Nanobody variants against a Nitrobacteraceae GGDEF domain-containing protein

Target sequence, which may be one domain of the protein: MNDLHAWLSQQHHGLRTFRTFQQKLETLGRDDPAQRGLCRLLSGLVGSYIEAFDEAPLPVEIAEGAYHRLLTLVESIDLNADAHRRLADINRVAESRLWR

Starting nanobody (VHH): EVQLVESGGRLVRTGGSLRLSCAASGFISSINVIGWFRQAPGKEREVVAAIFSSIDATWHADFVKGRFTISRDNAKNTVYLQMNSLKPEDTAVYYCAAGVGPPGFRASHIDYWGQGTQVTVSS

Backbone model:
């Protein structure tokens, strides 16, 4: 997750960034069973944003907001946390939305 | 529960101007995005312009940038499309459309449609 955050922080706000991030999550979840549930939830969150705006008008303000919400969310996740903190991170992702 | 009523469509000459209005009524607080589609004869509906209510952001299709401007009067619950420098290619039925669910402004996300108003641009 730290490597994902570092990569994400260097990207543009376009839908391509979100699609690439989703691909990286799929790889991480495949390679690390301990993170698989969280990666799947994050992928679903990103997927719903992509579906909402794919082939649709996307104002810069919405794209910037979604990027910064995702960046903040990924920064907040502690991959080395115990089971209690991991459950809290999972629940926070499950309640999140990248657009208003 | 939401009603959209368009007005202002008419015949105009090439290079002319026209302002379309869309009056919204009913449970309008639920609207996430509102704007305009158009449909020319033999073509599919296409997005013209939209306003995203939560942040008051606007979007215009490339084929109308610099010519059309979407705006809103919150006191009247009315959305406008100011159309300048009209071309024969702009001839279409213009539809006001609103969504209350996913925020993307595309036909599959539209919950409420107006009846449409005809704009005809003569050469």
């Amino acid at each position: 997750m730290n490597d994902l955050h570092a990569w994400l922080s260097q990207q543009h706000h376009g839908l391509r960034t979100f699609r690439t991030f989703q691909q990286k999550l799929e790889t991480l979840g495949r390679d690390d069973p301990a993170q698989r549930g969280l990666c799947r939830l994050l992928s679903g969150l990103v997927g719903s944003y992509i579906e909402a705006f794919d082939e649709a008008p996307l104002p810069v303000e919405i794209a910037e907001g979604a990027y910064h919400r995702l960046l903040t969310l990924v920064e907040s996740i502690d991959l080395n946390a115990d089971a209690h903190r991991r459950l809290a991170d999972i629940n926070r992702v499950a309640e999140s939305r990248l657009w208003r | 529960e939401v009603q959209l009523v368009e007005s202002g469509g008419r015949l105009v000459r090439t290079g002319g101007s026209l302002r379309l209005s869309c009056a919204a009524s009913g449970f309008i607080s639920s609207i996430n995005v509102i704007g305009w589609f158009r449909q020319a004869p033999g073509k599919e509906r296409e997005v013209v312009a939209a306003i995203f209510s939560s942040i008051d952001a606007t979007w215009h299709a490339d084929f109308v940038k610099g010519r059309f401007t979407i705006s809103r009067d919150n006191a009247k619950n009315t959305v406008y499309l100011q159309m300048n420098s009209l071309k024969p290619e702009d001839t279409a039925v213009y539809y006001c459309a609103a969504g209350v669910g996913p925020p993307g402004f595309r036909a599959s996300h539209i919950d409420y449609w107006g009846q449409g108003t005809q704009v005809t641009v003569s050469s």

The site on this GGDEF domain-containing protein combines helical residues (Glu51, Ala52, Phe53, Glu61 and Ile62), the loop from Asp54 to Pro59, and the terminal Trp99 and Arg100. The binder's CDR2 starts out against target Pro57, Pro59, Glu61, Ile62 and Arg100, while CDR3 covers Trp99 and the stretch from Glu51 to Pro57. Numbering is sequential along each chain, with no antibody scheme applied.

All structures and binding changes here are computed, and none is measured at the bench. Each candidate adds one edit to the parent sequence, meaning the best design so far, and is compared with it.

1. F105M, in CDR3, is expected to hurt binding. The binder's Phe105 rests against target Pro57, and with methionine the complex cannot be modelled reliably. Aromatic rings pair well with proline, so a flexible chain may be a poor substitute.

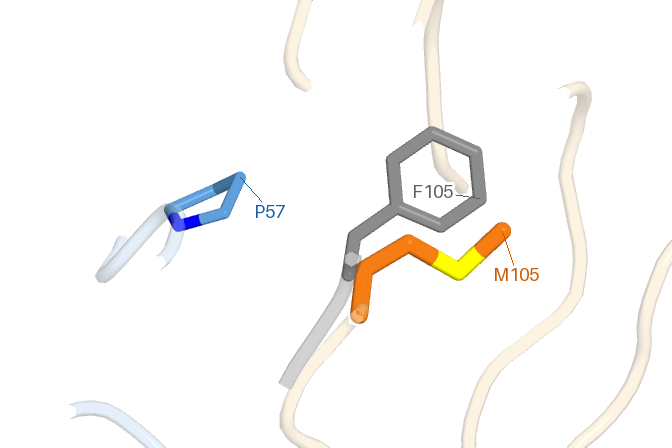
F105M beside target Pro57, with the old side chain in gray, the new one in orange and the target in blue. Throughout, dashed lines are the polar contacts of just the one model drawn; the text follows the consensus of the predictions, so the two can differ.

2. R106G, also in CDR3, is expected to hurt. Binder Arg106 hydrogen-bonds to the backbone of target Glu51 and Asp54 and leans on Ala56. Glycine has no side chain to do either job and may loosen the loop, though this candidate yields no trustworthy pose to inspect.

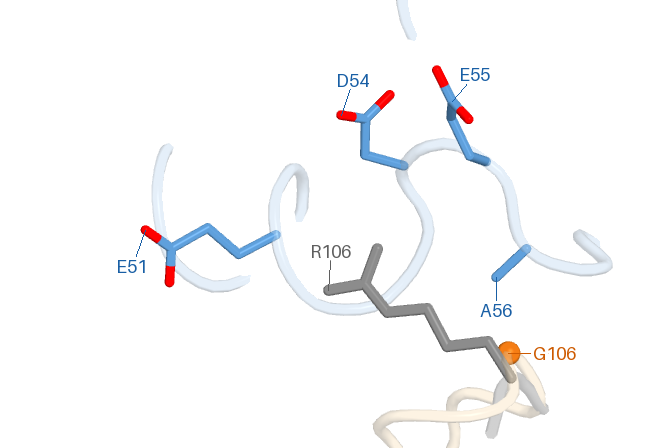
R106G with target Glu51, Asp54, Glu55 and Ala56.

3. The CDR3 edit G104Y is expected to hurt. Binder Gly104 lies close enough to target Ala52 for their backbones to share a hydrogen bond. With tyrosine, the binder's placement becomes uncertain, possibly because a bulky ring is hard to accommodate at such close range.

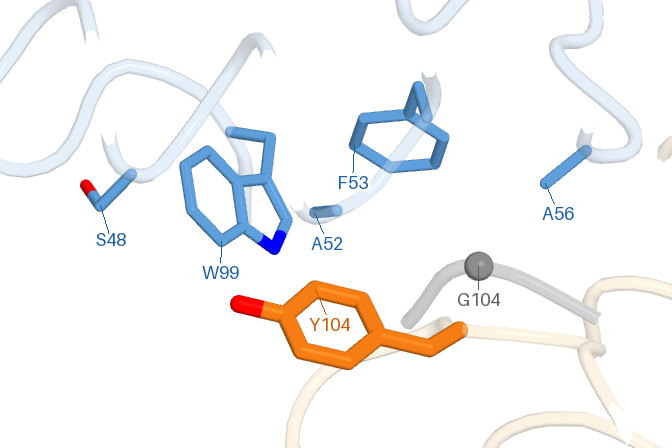
G104Y among target Ser48, Ala52, Phe53, Ala56 and Trp99.

4. P103L, in CDR3, is expected to make little difference. Proline contacts target Ala52, Phe53 and Trp99, whereas leucine keeps only Ala52, and binder Arg106 loses its bond to target Glu51. New contacts from binder Asn32 to target Arg100 and binder Phe52 to target Phe53 may compensate. Proline stays.

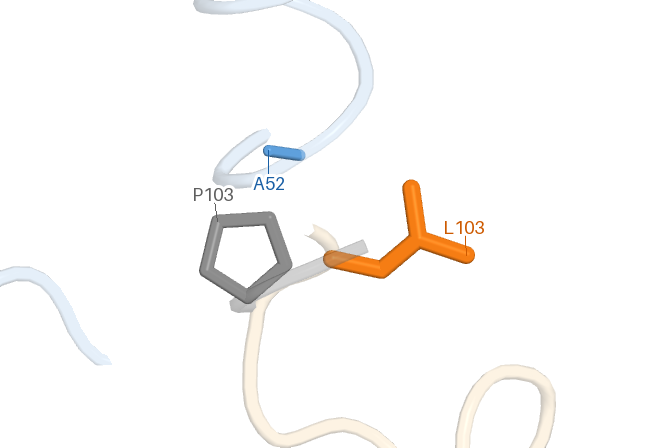
P103L near target Ala52, with the old binder laid onto the new pose.

5. No real change is expected from T58V in CDR2. Threonine and the similarly shaped valine both just graze target Pro59, so the hydroxyl appears to contribute little to the interface. The edit is not kept.

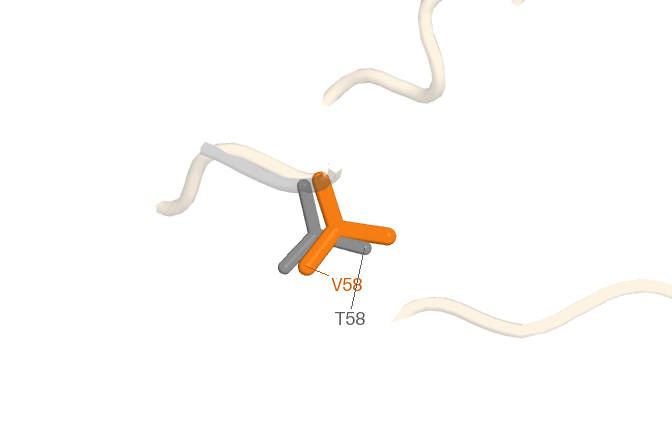
T58V, with no target residue close enough to be drawn.

6. Back in CDR3, R106L is expected to be roughly neutral. Leucine gives up arginine's hydrogen bonds but lies against target Glu55 and Ala56. Meanwhile, binder Phe52 reaches target Phe53, and binder Ser54 bonds to the backbone of target Arg100. These gains may offset the loss, and the parent sequence is unchanged.

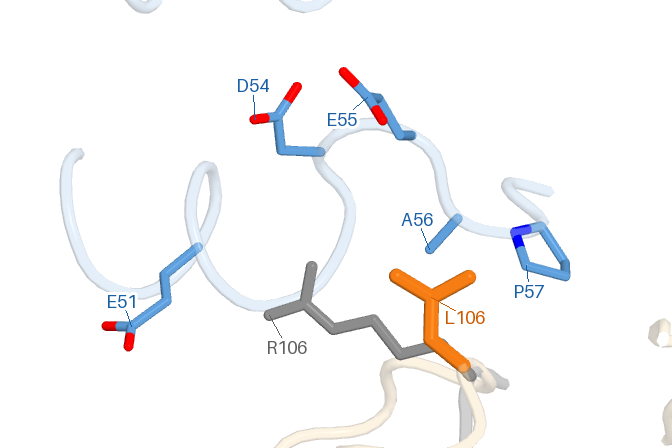
R106L with target Glu51, Asp54, Glu55, Ala56 and Pro57.

7. At the same position, R106Y is expected to hurt. No dependable pose emerges to show what replaces arginine's bonds to target Glu51 and Asp54. Since leucine is tolerated without those bonds, the rigid ring's shape may be the difficulty.

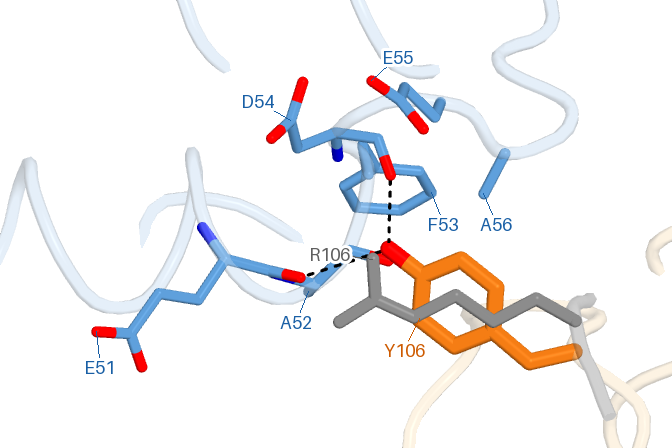
R106Y alongside the target stretch from Glu51 to Ala56.

8. R106K is expected to help, and this candidate becomes the parent sequence. Lysine preserves the bonds to the backbone of target Glu51 and Asp54 and the contact with Ala56, while adding a salt bridge to Glu51. Binder His109 also gains a hydrogen bond and packing with that glutamate. Arginine is positive too, so the benefit probably comes from how lysine positions its charge.

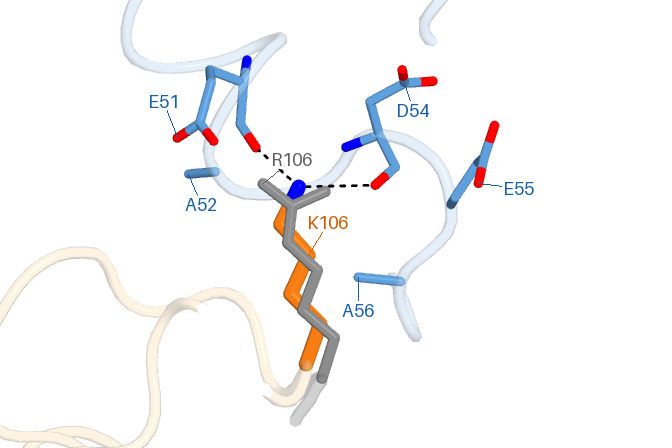
R106K with target Glu51, Ala52, Asp54, Glu55 and Ala56.

9. G104R, in CDR3, is expected to hurt. Glycine's backbone bond to target Ala52 gives way to a complex too uncertain to interpret. A positive charge might seem attractive near target Glu51, but like tyrosine, arginine may disturb the loop's close approach.

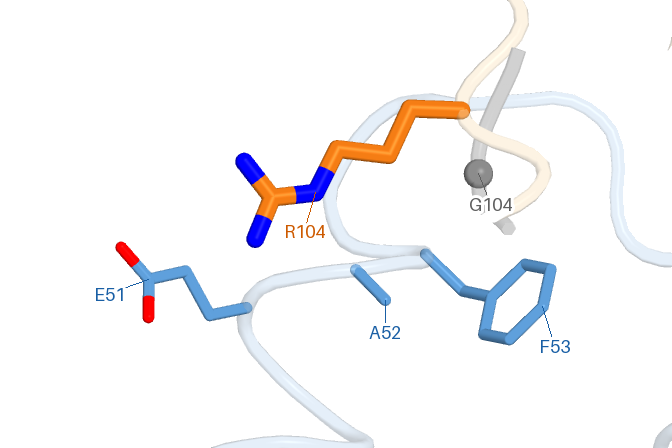
G104R next to target Glu51, Ala52 and Phe53.

10. The CDR2 edit S54Q is expected to leave binding about where it is. Serine makes only glancing contact with target Trp99 and Arg100, and glutamine merely brushes Arg100. The longer polar chain finds no firm partner, and serine stays.

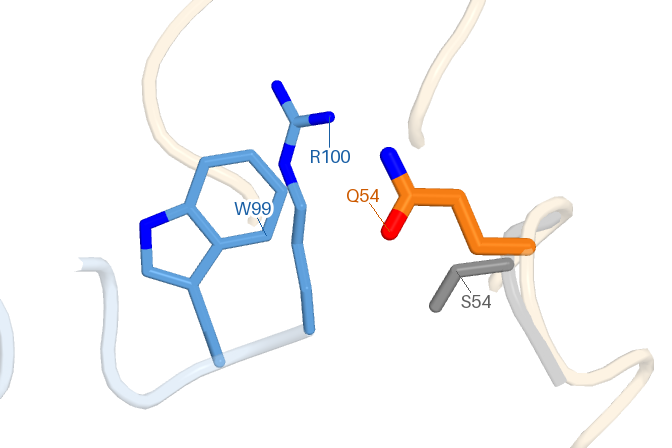
S54Q near target Trp99 and Arg100.

11. I55Y, in CDR2, is expected to help a great deal and joins R106K in the parent sequence. Isoleucine contacts target Glu61 and Ile62; tyrosine keeps both and extends to Gly65 and Arg100. Binder Ser54 and Ala57 also settle against target Ile62, with Ala57 meeting Glu61 as well. The larger ring seems to bridge the target's helix and tail, apparently outweighing the loss of the bond from binder Gly104 to target Ala52.

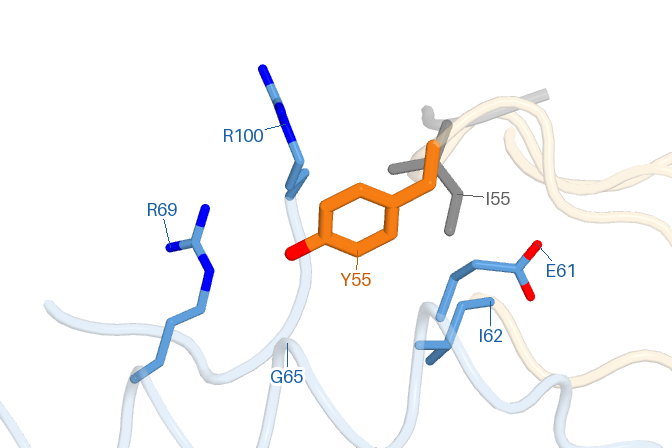
I55Y among target Glu61, Ile62, Gly65, Arg69 and Arg100.

12. Little effect is expected from A57V in CDR2. Valine retains alanine's contacts with target Pro59 and Glu61 but loses Ile62. Elsewhere, binder Trp59 picks up target Pro59 and binder Pro102 picks up target Trp99. It looks like an even trade, and alanine is retained.

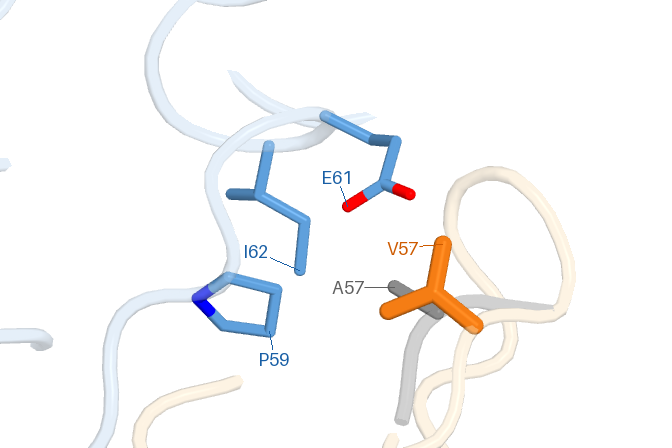
A57V with target Pro59, Glu61 and Ile62.

13. N32Q, in CDR1, is expected neither to help nor to hurt. Asparagine has no consistent target contact, and the longer glutamine only skims target Arg100, presumably too lightly to matter. The edit is dropped.

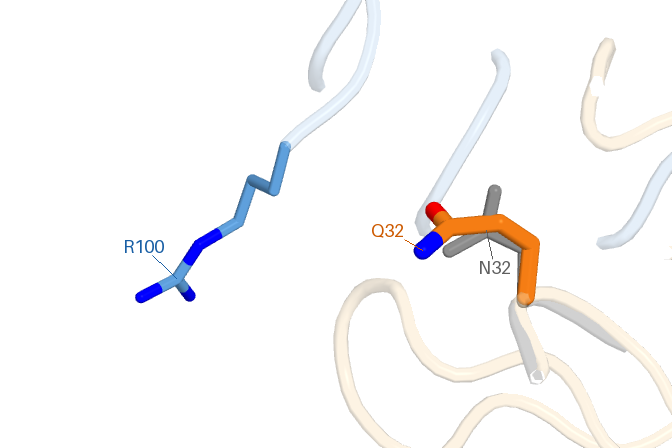
N32Q beside target Arg100.

14. In CDR3, G104W is expected to hurt badly. Glycine now sits only loosely against target Ala52 and Phe53, whereas tryptophan presses against both, reaches Trp99 and restores the backbone bond to Ala52. Binder Trp59 gains contacts too. However, binder Lys106 and His109 both lose their hydrogen bonds to target Glu51, suggesting that the added bulk costs more nearby than it earns locally.

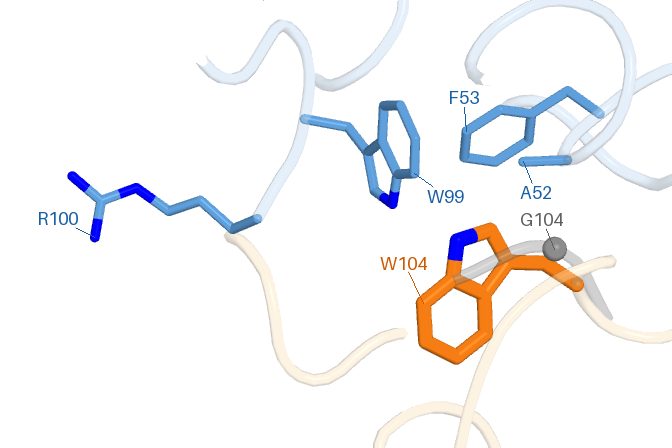
G104W with target Ala52, Phe53, Trp99 and Arg100.

15. G104V, a smaller addition at that position, is expected to hurt. Valine makes firmer contact than glycine with target Ala52 and Phe53. Despite some gains elsewhere, binder Pro103 loses target Phe53, and binder Ser54 and Ala57 lose target Ile62. Every replacement tried here fares worse, which suggests that the loop needs glycine's small size or backbone freedom.

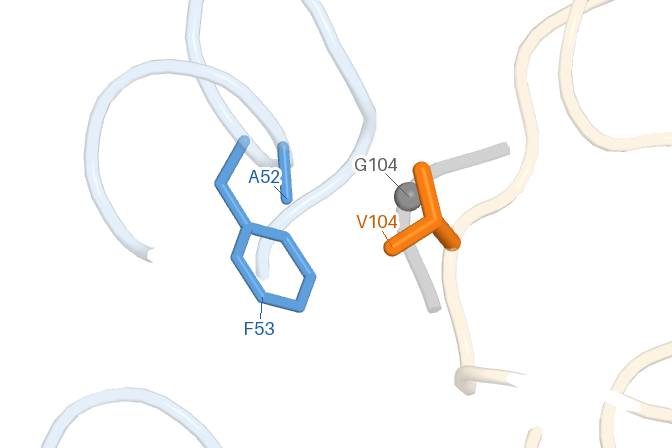
G104V against target Ala52 and Phe53.

16. The neighbouring edit F105L is expected to hurt. In this parent sequence, phenylalanine only brushes target Ala56 and Pro57, while leucine sits firmly against Pro57. Binder Ser54 loses target Ile62, but new hydrogen bonds form to the target's tail. The contacts do not explain the outcome, although it agrees with the methionine candidate in favoring the aromatic ring.

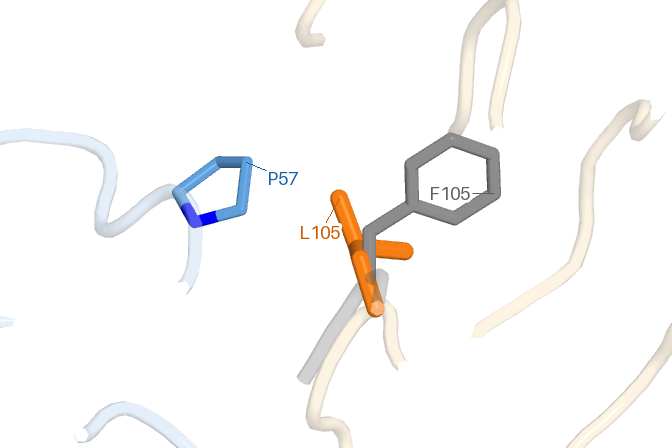
F105L beside target Pro57.

17. S53P, in CDR2, is expected to help and is carried into the parent sequence. Neither serine nor proline makes lasting contact with the target. Next door, however, binder Ser54 and Tyr55 both gain hydrogen bonds to target Arg100, while some packing against target Ile62 and Glu51 is lost. Proline restricts the backbone and may hold CDR2 in a shape that suits the target's tail.

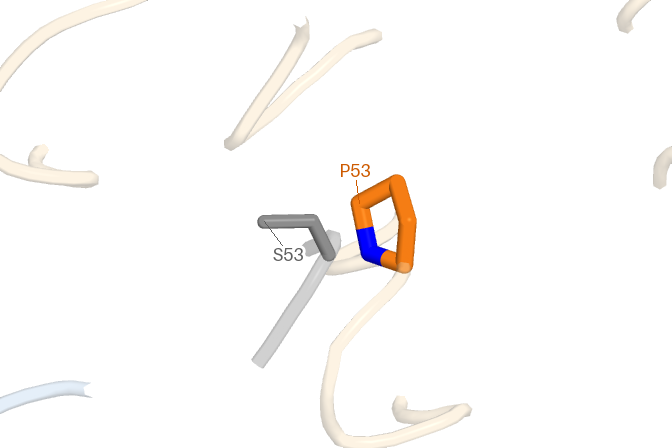
S53P, with no target residue near enough to be drawn.

18. Tried on the updated parent sequence, N32Q is expected to change little. Where asparagine has no stable partner, glutamine now hydrogen-bonds to the backbone of target Arg100, and binder Phe52 gains contact with target Pro57. The new bond may only repay the cost of displacing water and fixing a flexible chain. Asparagine stays.

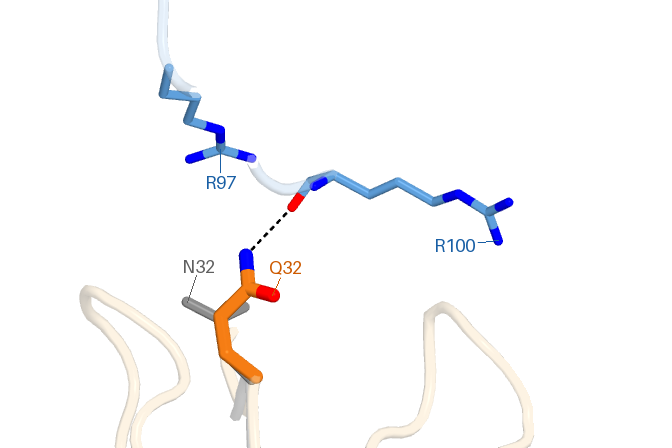
N32Q with target Arg97 and Arg100.

19. Y55S, in CDR2, is expected to hurt severely. Tyrosine lies against target Glu61, Ile62 and Arg100 and bonds to the Arg100 backbone, whereas serine scarcely reaches Ile62. Binder Ser54 loses its hold on target Arg100 as well. A hydroxyl alone is apparently not enough without the ring's reach and surface.

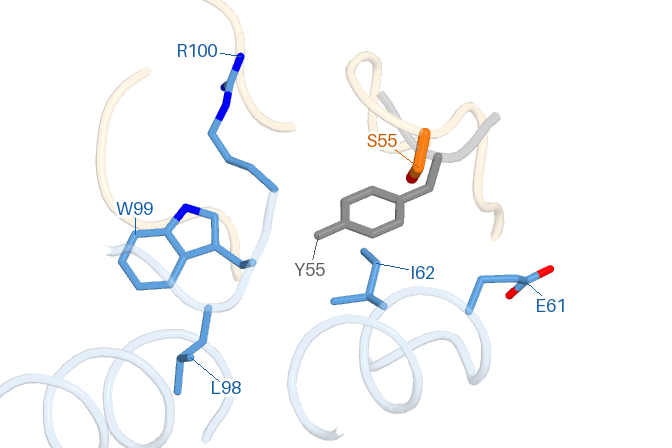
Y55S among target Glu61, Ile62, Leu98, Trp99 and Arg100.

The best design overall carries S53P/I55Y/R106K. Its interface is modelled with confidence, and its predicted binding is far better than that of the starting nanobody.

Final sequence: EVQLVESGGRLVRTGGSLRLSCAASGFISSINVIGWFRQAPGKEREVVAAIFPSYDATWHADFVKGRFTISRDNAKNTVYLQMNSLKPEDTAVYYCAAGVGPPGFKASHIDYWGQGTQVTVSS

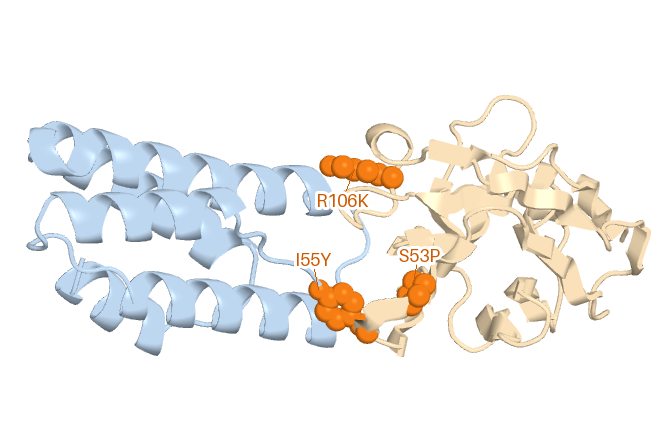
The final complex, with the target in pale blue, the binder in pale orange and the S53P/I55Y/R106K side chains as orange spheres.

For this target, the predictions favor a CDR2 that spans the helix and the tail. Binder position 55 matters most among the CDR2 positions tried, with tyrosine reaching from target Glu61 and Ile62 to Arg100. Proline at binder position 53 appears to support this indirectly, helping Ser54 and Tyr55 bond to that arginine. Binder Phe52, Ala57 and Trp59 supply nonpolar surface for the target's Pro57 and Pro59.

In CDR3, the predictions favor lysine at 106, a flexible, positive hydrogen-bond donor for the backbone of target Glu51 and Asp54, with binder His109 also engaging Glu51. They prefer glycine at binder position 104 and phenylalanine at 105, next to target Pro57, while binder Pro102 and Pro103 cover target Trp99. The edits tried at binder positions 32, 54, 57, 58 and 103 are tolerated but offer no predicted gain. The choices to avoid are a small residue such as serine at 55, added bulk at 104, a nonaromatic chain at 105, and glycine or tyrosine at 106, even where an edit seems to add contacts of its own.